Designing a minibinder for an anti-sigma factor antagonist

The target is an anti-sigma factor antagonist from Syntrophales, possibly just one domain of it.

Target sequence: MKVWSKRQKDIVILAVQGRLDAATSPFFEEQVLPMIAAGDKNFLLDLANLDYISSAALRRLLFFAKQAEDRGGRVALLSVQSPILEILDMAGFTQLFAIFTDQEEAIRSF

Starting minibinder: MSRISRLFDLMTDEGMEREFERFFRRFPAKVQAIIERWERRGRLTPEDVRELRRLGGNDAEVIPVIMYLLAQQERRR

This is the structural model for those sequences.
Amino acid sequence: MKVWSKRQKDIVILAVQGRLDAATSPFFEEQVLPMIAAGDKNFLLDLANLDYISSAALRRLLFFAKQAEDRGGRVALLSVQSPILEILDMAGFTQLFAIFTDQEEAIRSF
Amino acid sequence: MSRISRLFDLMTDEGMEREFERFFRRFPAKVQAIIERWERRGRLTPEDVRELRRLGGNDAEVIPVIMYLLAQQERRR
Repeated sequence: MKVWSKRQKDIVILAVQGRLDAATSPFFEEQVLPMIAAGDKNFLLDLANLDYISSAALRRLLFFAKQAEDRGGRVALLSVQSPILEILDMAGFTQLFAIFTDQEEAIRSF
Repeated sequence: MSRISRLFDLMTDEGMEREFERFFRRFPAKVQAIIERWERRGRLTPEDVRELRRLGGNDAEVIPVIMYLLAQQERRR
């Protein structure tokens, strides 16, 4: 699993490649939690290259989003592949997160 | 309070199990039917999720139940 970050305005864009599960979520959090501690609060997760997400990782994503909200920001999702979107929809997460297919539109939503 | 904040405390392993047990006690026949279909198919289906949503009435009540079943499904595989 790989994570890259870039910034536009006051938004951190995080690209995630590979799998998010119980084994890989700690690595994702090691990259992200210092950003939150430094004051970042608006995150756009680019999931175009995410191949799998487990229920454990969904729960940790919820905890990440809670941290952003506590600071007055939020987490939005970008380019979710159909198999992943189906999992999110079944879990009820499509009601919890703004989901975009266009990065410019997502950035404007913040 | 946001939807995410309302769910945060319910999404521990113990919280999800507790919400599932509470749901089962409230709707024993309907939840039992969902469990029997889930056991036969080996997975939760969109039809099952729709039924849980109809029973629950709000996200805080239903999402932990769905997540509990998904977690159990993953452990069985």

Every structure and binding change described here is a computer prediction, not an experimental observation.

1. What does p.Ser5Phe + p.Leu7Ala do in the binder's first helix? The predicted effect is strongly negative. In the starting design, Ser5 grazes the target's Lys66 and Glu69, while Leu7 rests against its Leu96. The variant cannot be placed reliably, so any explanation is tentative: alanine may give up useful hydrophobic contact, and phenylalanine may suit its charged neighbours poorly.

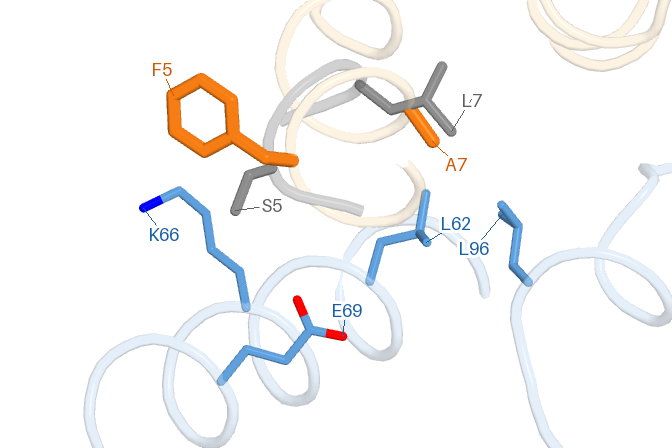
Binder mutations p.Ser5Phe + p.Leu7Ala with target Leu62, Lys66, Glu69 and Leu96, showing old side chains in gray, new ones in orange and target residues in blue. Dashes in these pictures mark polar contacts in a single prediction; the description keeps to bonds found in a majority of the models.

2. How does p.Ile4Leu + p.Ser5Asp + p.Gly56Ala + p.Met67Leu compare with the start? Its predicted effect is negative. Leu4 loses isoleucine's contact with target Leu62, and Leu67 keeps target Leu58 but misses Ser55 and Arg59. Asp5 forms a salt bridge with target Lys66, although the like charge of nearby Asp70 may offset it. Position 56 makes no lasting contact either way.

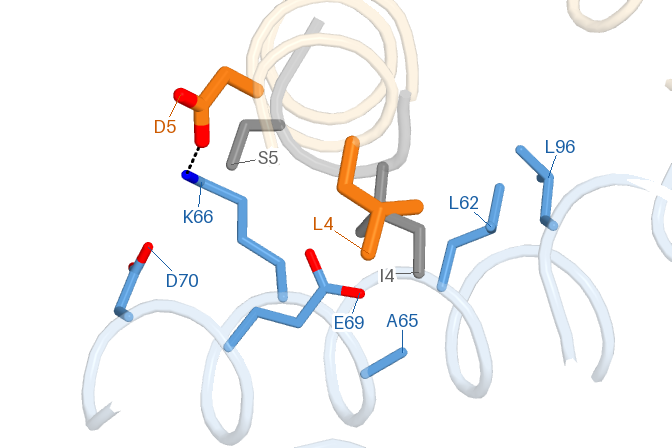
Binder mutations p.Ile4Leu + p.Ser5Asp with target Leu62, Ala65, Lys66, Glu69, Asp70 and Leu96.

3. What follows from p.Met16Ser + p.Arg53Glu? The model predicts a large negative effect and finds no dependable binding arrangement. Met16, in helix 2, originally lies against target Arg59, and Arg53, in helix 4, hydrogen-bonds to the backbone of target Asp89. Serine may be too short to replace methionine, and glutamate would bring negative charge near an acidic residue.

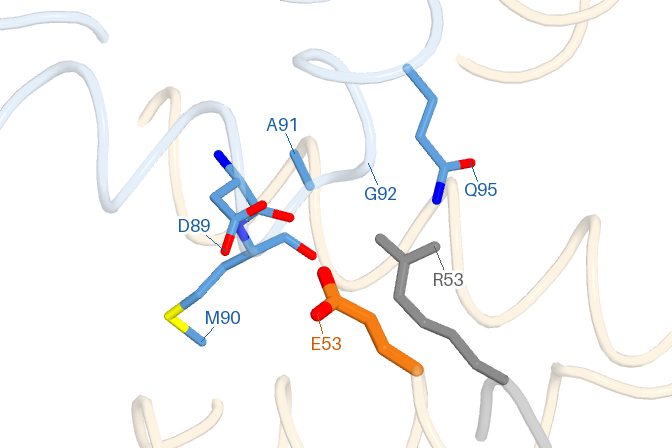
Binder mutation p.Arg53Glu, laid onto the earlier design's pose, with target Asp89, Met90, Ala91, Gly92 and Gln95.

4. How does p.Leu7Ile + p.Phe8Ala fare in helix 1? The predicted effect is positive, making this variant the current lead. Ile7 keeps target Leu96 and adds Leu62. Ala8 retains target Phe63 and Lys66 and also meets Leu62, while the binder's Ile4 newly reaches target Leu96 and Phe97. Together, the mutations may seat the helix more closely on this hydrophobic patch.

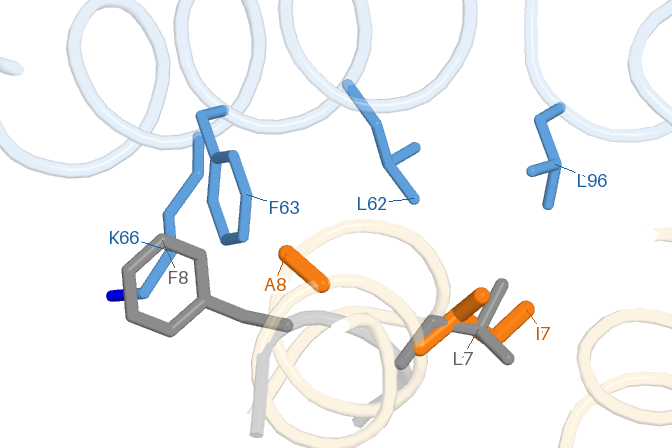
Binder mutations p.Leu7Ile + p.Phe8Ala with target Leu62, Phe63, Lys66 and Leu96.

5. What happens with p.Met11Leu + p.Ile66Val? A positive effect is predicted, and both mutations join the current lead. In helix 1, Leu11 preserves the backbone hydrogen bond and side-chain contact with target Arg59, and engages Leu62, perhaps fitting better than flexible methionine. In helix 5, Val66 only brushes target Met90 and Ala91, as isoleucine did. The binder's Arg53 gains a hydrogen bond to the target's Met90 backbone, while Ile4 loses target Phe97.

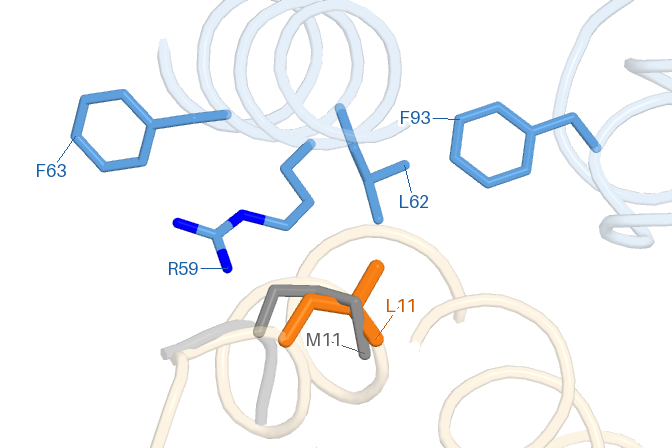
Binder mutation p.Met11Leu with target Arg59, Leu62, Phe63 and Phe93.

6. Where does p.Ile4Pro + p.Leu70Phe leave the design? It has a strongly negative predicted effect. Ile4 sat among target Leu62, Ala65, Lys66, Glu69 and Leu96, whereas Pro4 holds none of them. The binder's Ser2 and Arg3 also lose their hydrogen bonds, suggesting that proline displaces the start of helix 1. Phe70 lies against target Met90 and Ala91, but this and new contacts further along helix 1 apparently cannot compensate.

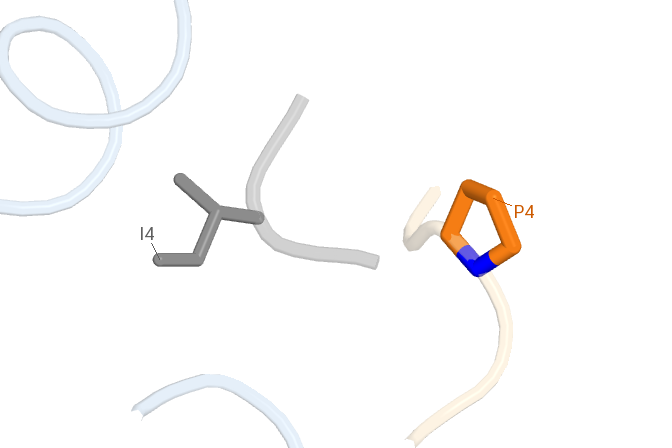
Binder mutation p.Ile4Pro, with the old binder laid onto the new pose and no target residue close enough to draw.

7. What comes of p.Arg3Leu + p.Ala8Tyr + p.Leu11Ala + p.Arg53Phe? Here the predicted effect is negative. Leu3 drops the hydrogen bond to the target's Gln95 backbone, and Phe53 drops those to Asp89 and Met90. Tyr8 spreads across target Arg59, Leu62, Phe63 and Lys66, yet binder positions 4, 7 and 11 all lose Leu62, and Asp13 loses its salt bridge to target Arg59. The large ring may crowd its neighbours away.

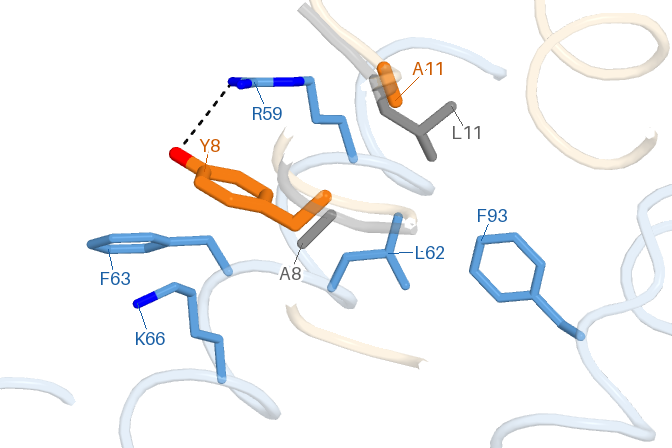
Binder mutations p.Ala8Tyr + p.Leu11Ala with target Arg59, Leu62, Phe63, Lys66 and Phe93.

8. How does the binder respond to p.Leu11Val + p.Pro46Lys + p.Arg53Lys + p.Ile63Arg? The computed effect is large and negative, with no trustworthy model of the complex. In the current lead, Leu11 meets target Arg59 and Leu62, Pro46 and Arg53 meet Met90, and Ile63 covers Gly92 and Leu96. Valine's shorter reach or new charges beside hydrophobic surfaces could be responsible.

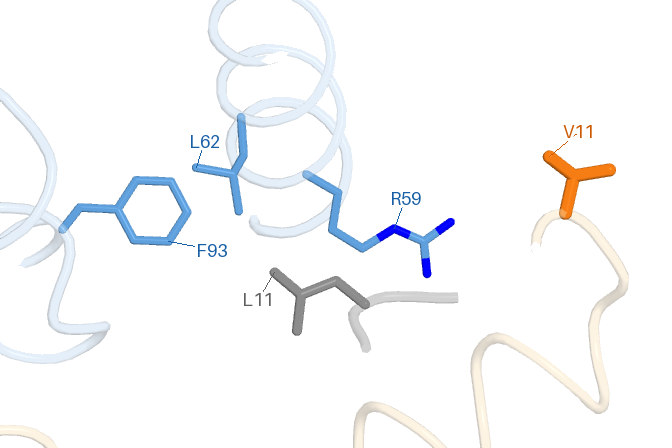
Binder mutation p.Leu11Val, laid onto the earlier design's pose, with target Arg59, Leu62 and Phe93.

9. What is the result of p.Ser5Ile + p.Leu44Tyr? The prediction is a negative effect. Ile5 adds target Glu69 to serine's contact with Lys66, and the loop residue Tyr44 touches target Met90 as leucine did. The binder's Arg53 loses its hydrogen bond to that methionine's backbone. These modest changes do not clearly explain the result.

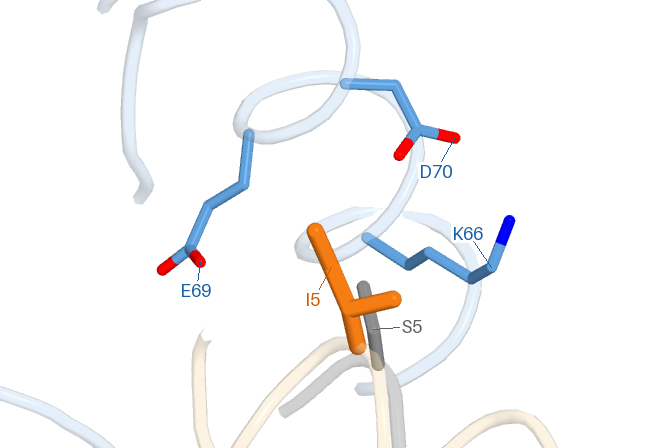
Binder mutation p.Ser5Ile with target Lys66, Glu69 and Asp70.

10. What does p.Asp48Ser + p.Ile63Thr + p.Met67Val + p.Arg77Gln bring? Its predicted effect is positive, and all four mutations enter the current lead. Thr63 trades contact with target Gly92 and Leu96 for contact with Ala91, including a backbone hydrogen bond that isoleucine's side chain cannot make. Val67 keeps target Arg59 but releases Ser55 and Leu58, and the binder's Val66 settles against target Ala91. Smaller side chains may let helix 5 sit closer. Positions 48 and 77 make no persistent target contact, though an indirect contribution remains possible.

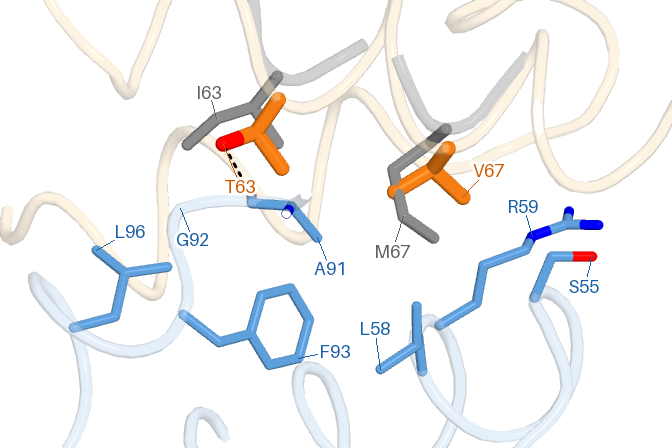
Binder mutations p.Ile63Thr + p.Met67Val with target Ser55, Leu58, Arg59, Ala91, Gly92, Phe93 and Leu96.

11. What about p.Asp9Gln + p.Arg53Phe? The predicted effect is roughly neutral, so the current lead stands. Gln9 gives up a faint contact with target Lys66. Phe53 replaces hydrogen bonds to the target's Asp89 and Met90 backbone with glancing contacts along Met90, Ala91 and Gly92. Those bonds therefore seem dispensable here, and their loss may not explain variant 7.

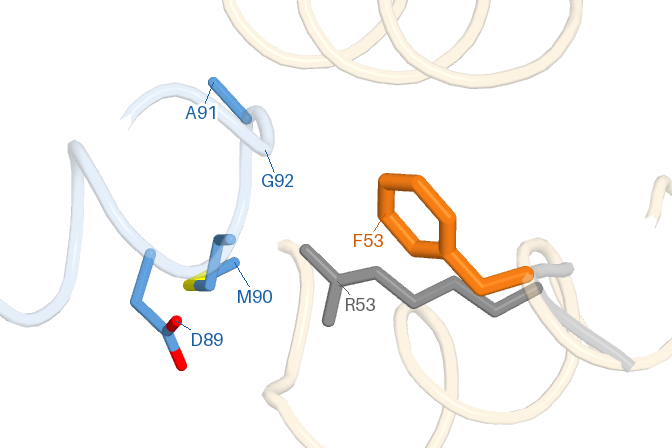
Binder mutation p.Arg53Phe with target Asp89, Met90, Ala91 and Gly92.

12. How does p.Ser5Ala + p.Asp13Pro turn out? Predicted binding is essentially unchanged, and neither mutation is kept. Ala5 touches target Lys66 just as serine did. Pro13, in helix 2, stays against target Arg59 without aspartate's salt bridge, suggesting that this charge pair adds little. Elsewhere, the binder's Val66 gains target Met90 while Arg3 loses target Leu96.

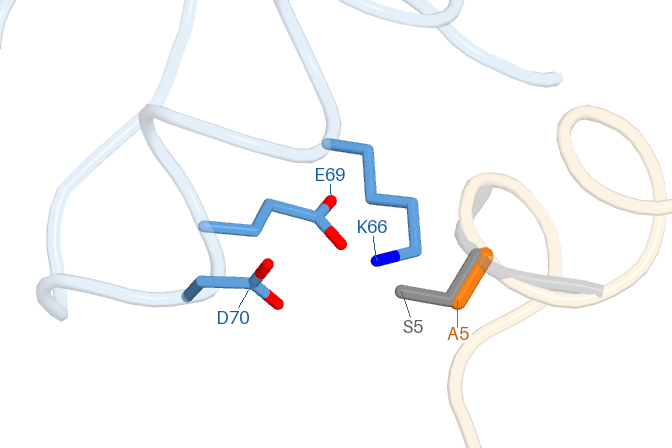
Binder mutation p.Ser5Ala with target Lys66, Glu69 and Asp70.

13. What does p.Ser2Ala + p.Glu74Ser do near the two ends of the binder? A strongly negative effect is predicted. Ala2 lacks the hydroxyl for serine's hydrogen bond to target Glu69. Glu74 lay against target Ser54 and Ser55, hydrogen-bonding to the latter's backbone and side chain, and the shorter Ser74 keeps none of this. The binder's Thr63 also loses close contact with target Ala91. Both ends plausibly lose a polar anchor.

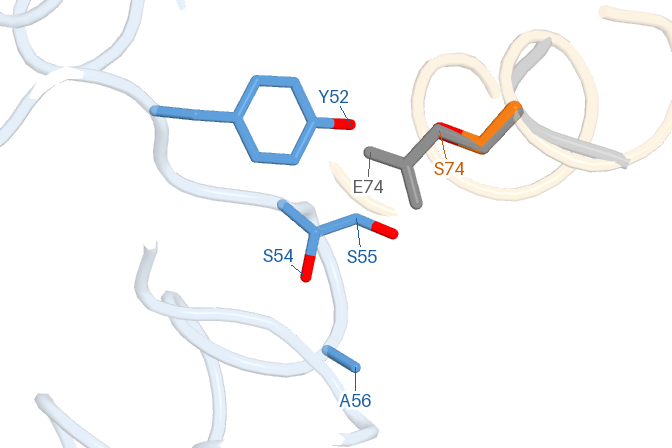
Binder mutation p.Glu74Ser with target Tyr52, Ser54, Ser55 and Ala56.

14. How does p.Ser2Asp + p.Arg3Lys + p.Met16Phe + p.Val49Pro perform? The modelled effect is heavily negative. Asp2 leaves target Glu69, perhaps through charge repulsion, and Lys3 keeps target Leu96 but loses the hydrogen bond to Gln95. Phe16 only skims target Arg59, while Pro49 maintains contact with target Met90. The binder's Ile4, Ile7 and Leu11 all lose target Leu62, suggesting that helix 1 has shifted.

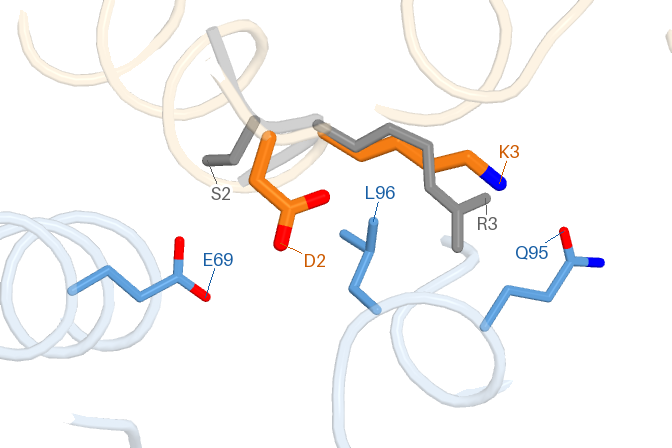
Binder mutations p.Ser2Asp + p.Arg3Lys with target Glu69, Gln95 and Leu96.

15. What is the outcome of p.Leu11Tyr + p.Met16Thr + p.Leu44Phe + p.Glu74Ala? The predicted effect is sharply negative, and the binder's position becomes uncertain. Tyrosine may be too bulky for Leu11's place beside target Arg59 and Leu62, and threonine too short for Met16's reach to Arg59. Phe44 alters a contact with target Met90, while Ala74 cannot reproduce glutamate's side-chain bonding to target Ser55. Their separate shares are unknown.

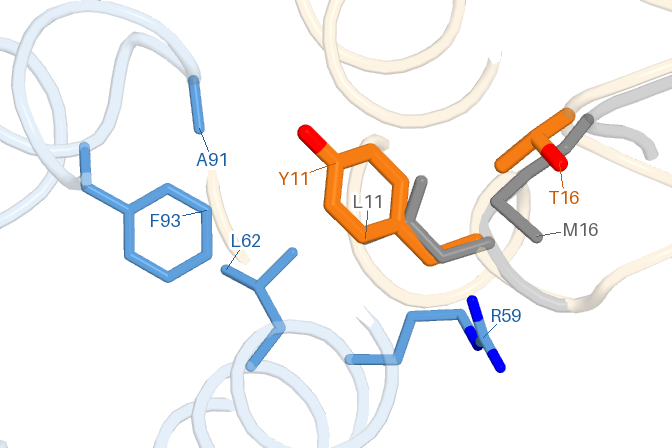
Binder mutations p.Leu11Tyr + p.Met16Thr with target Arg59, Leu62, Ala91 and Phe93.

16. What does p.Asp13Gln + p.Val49Ala change? Its predicted effect is about neutral, leaving the current lead in place. Gln13 exchanges the salt bridge with target Arg59 for a light touch, again at little apparent cost. Ala49, in helix 4, still reaches target Met90. The binder's Pro46 and Val66 pick up target Glu86 and Met90 respectively, perhaps balancing Thr63's loss of close contact with target Ala91.

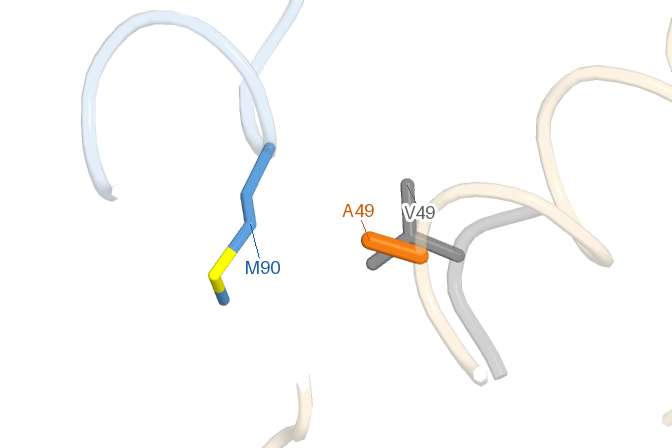
Binder mutation p.Val49Ala with target Met90.

Variant 10 is the best design overall, with a confidently modelled interface and far better predicted binding than the start. It carries p.Leu7Ile + p.Phe8Ala + p.Met11Leu + p.Asp48Ser + p.Ile63Thr + p.Ile66Val + p.Met67Val + p.Arg77Gln.

Final sequence: MSRISRIADLLTDEGMEREFERFFRRFPAKVQAIIERWERRGRLTPESVRELRRLGGNDAEVTPVVVYLLAQQERRQ

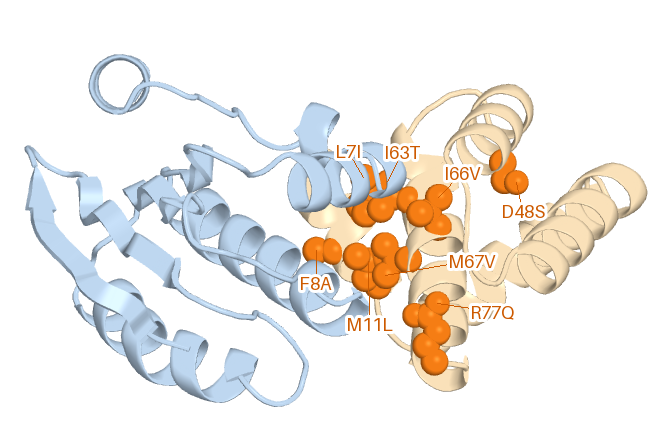
The whole final complex, with the target in pale blue, the binder in pale orange and side chains that differ from the start as orange spheres.

What does this target want from a binder? Mutations were always tested in groups, so preferences at single positions are inferences. The predictions favor aliphatic side chains on the target's Leu62 and Leu96 patch, supplied by binder Ile4, Ile7 and Leu11, with small residues at positions 5 and 8. They also favor binder Met16 and Val67 against target Arg59, and compact Thr63 and Val66 at target Ala91, where threonine adds a hydrogen bond.

Toward the binder's ends, the predictions favor keeping the hydrogen bonds from Ser2 to target Glu69, Arg3 to target Gln95, and Glu74 to target Ser55. The binder's Asp13 salt bridge and Arg53 hydrogen bonds appear negotiable, and alanine is tolerated at position 49. Changes to avoid, judging by the variants that contain them, include proline at binder position 4, bulk at 5, aromatic rings at 8, 11 or 44, arginine at 63, and shorter side chains in place of Leu11, Met16 or Glu74.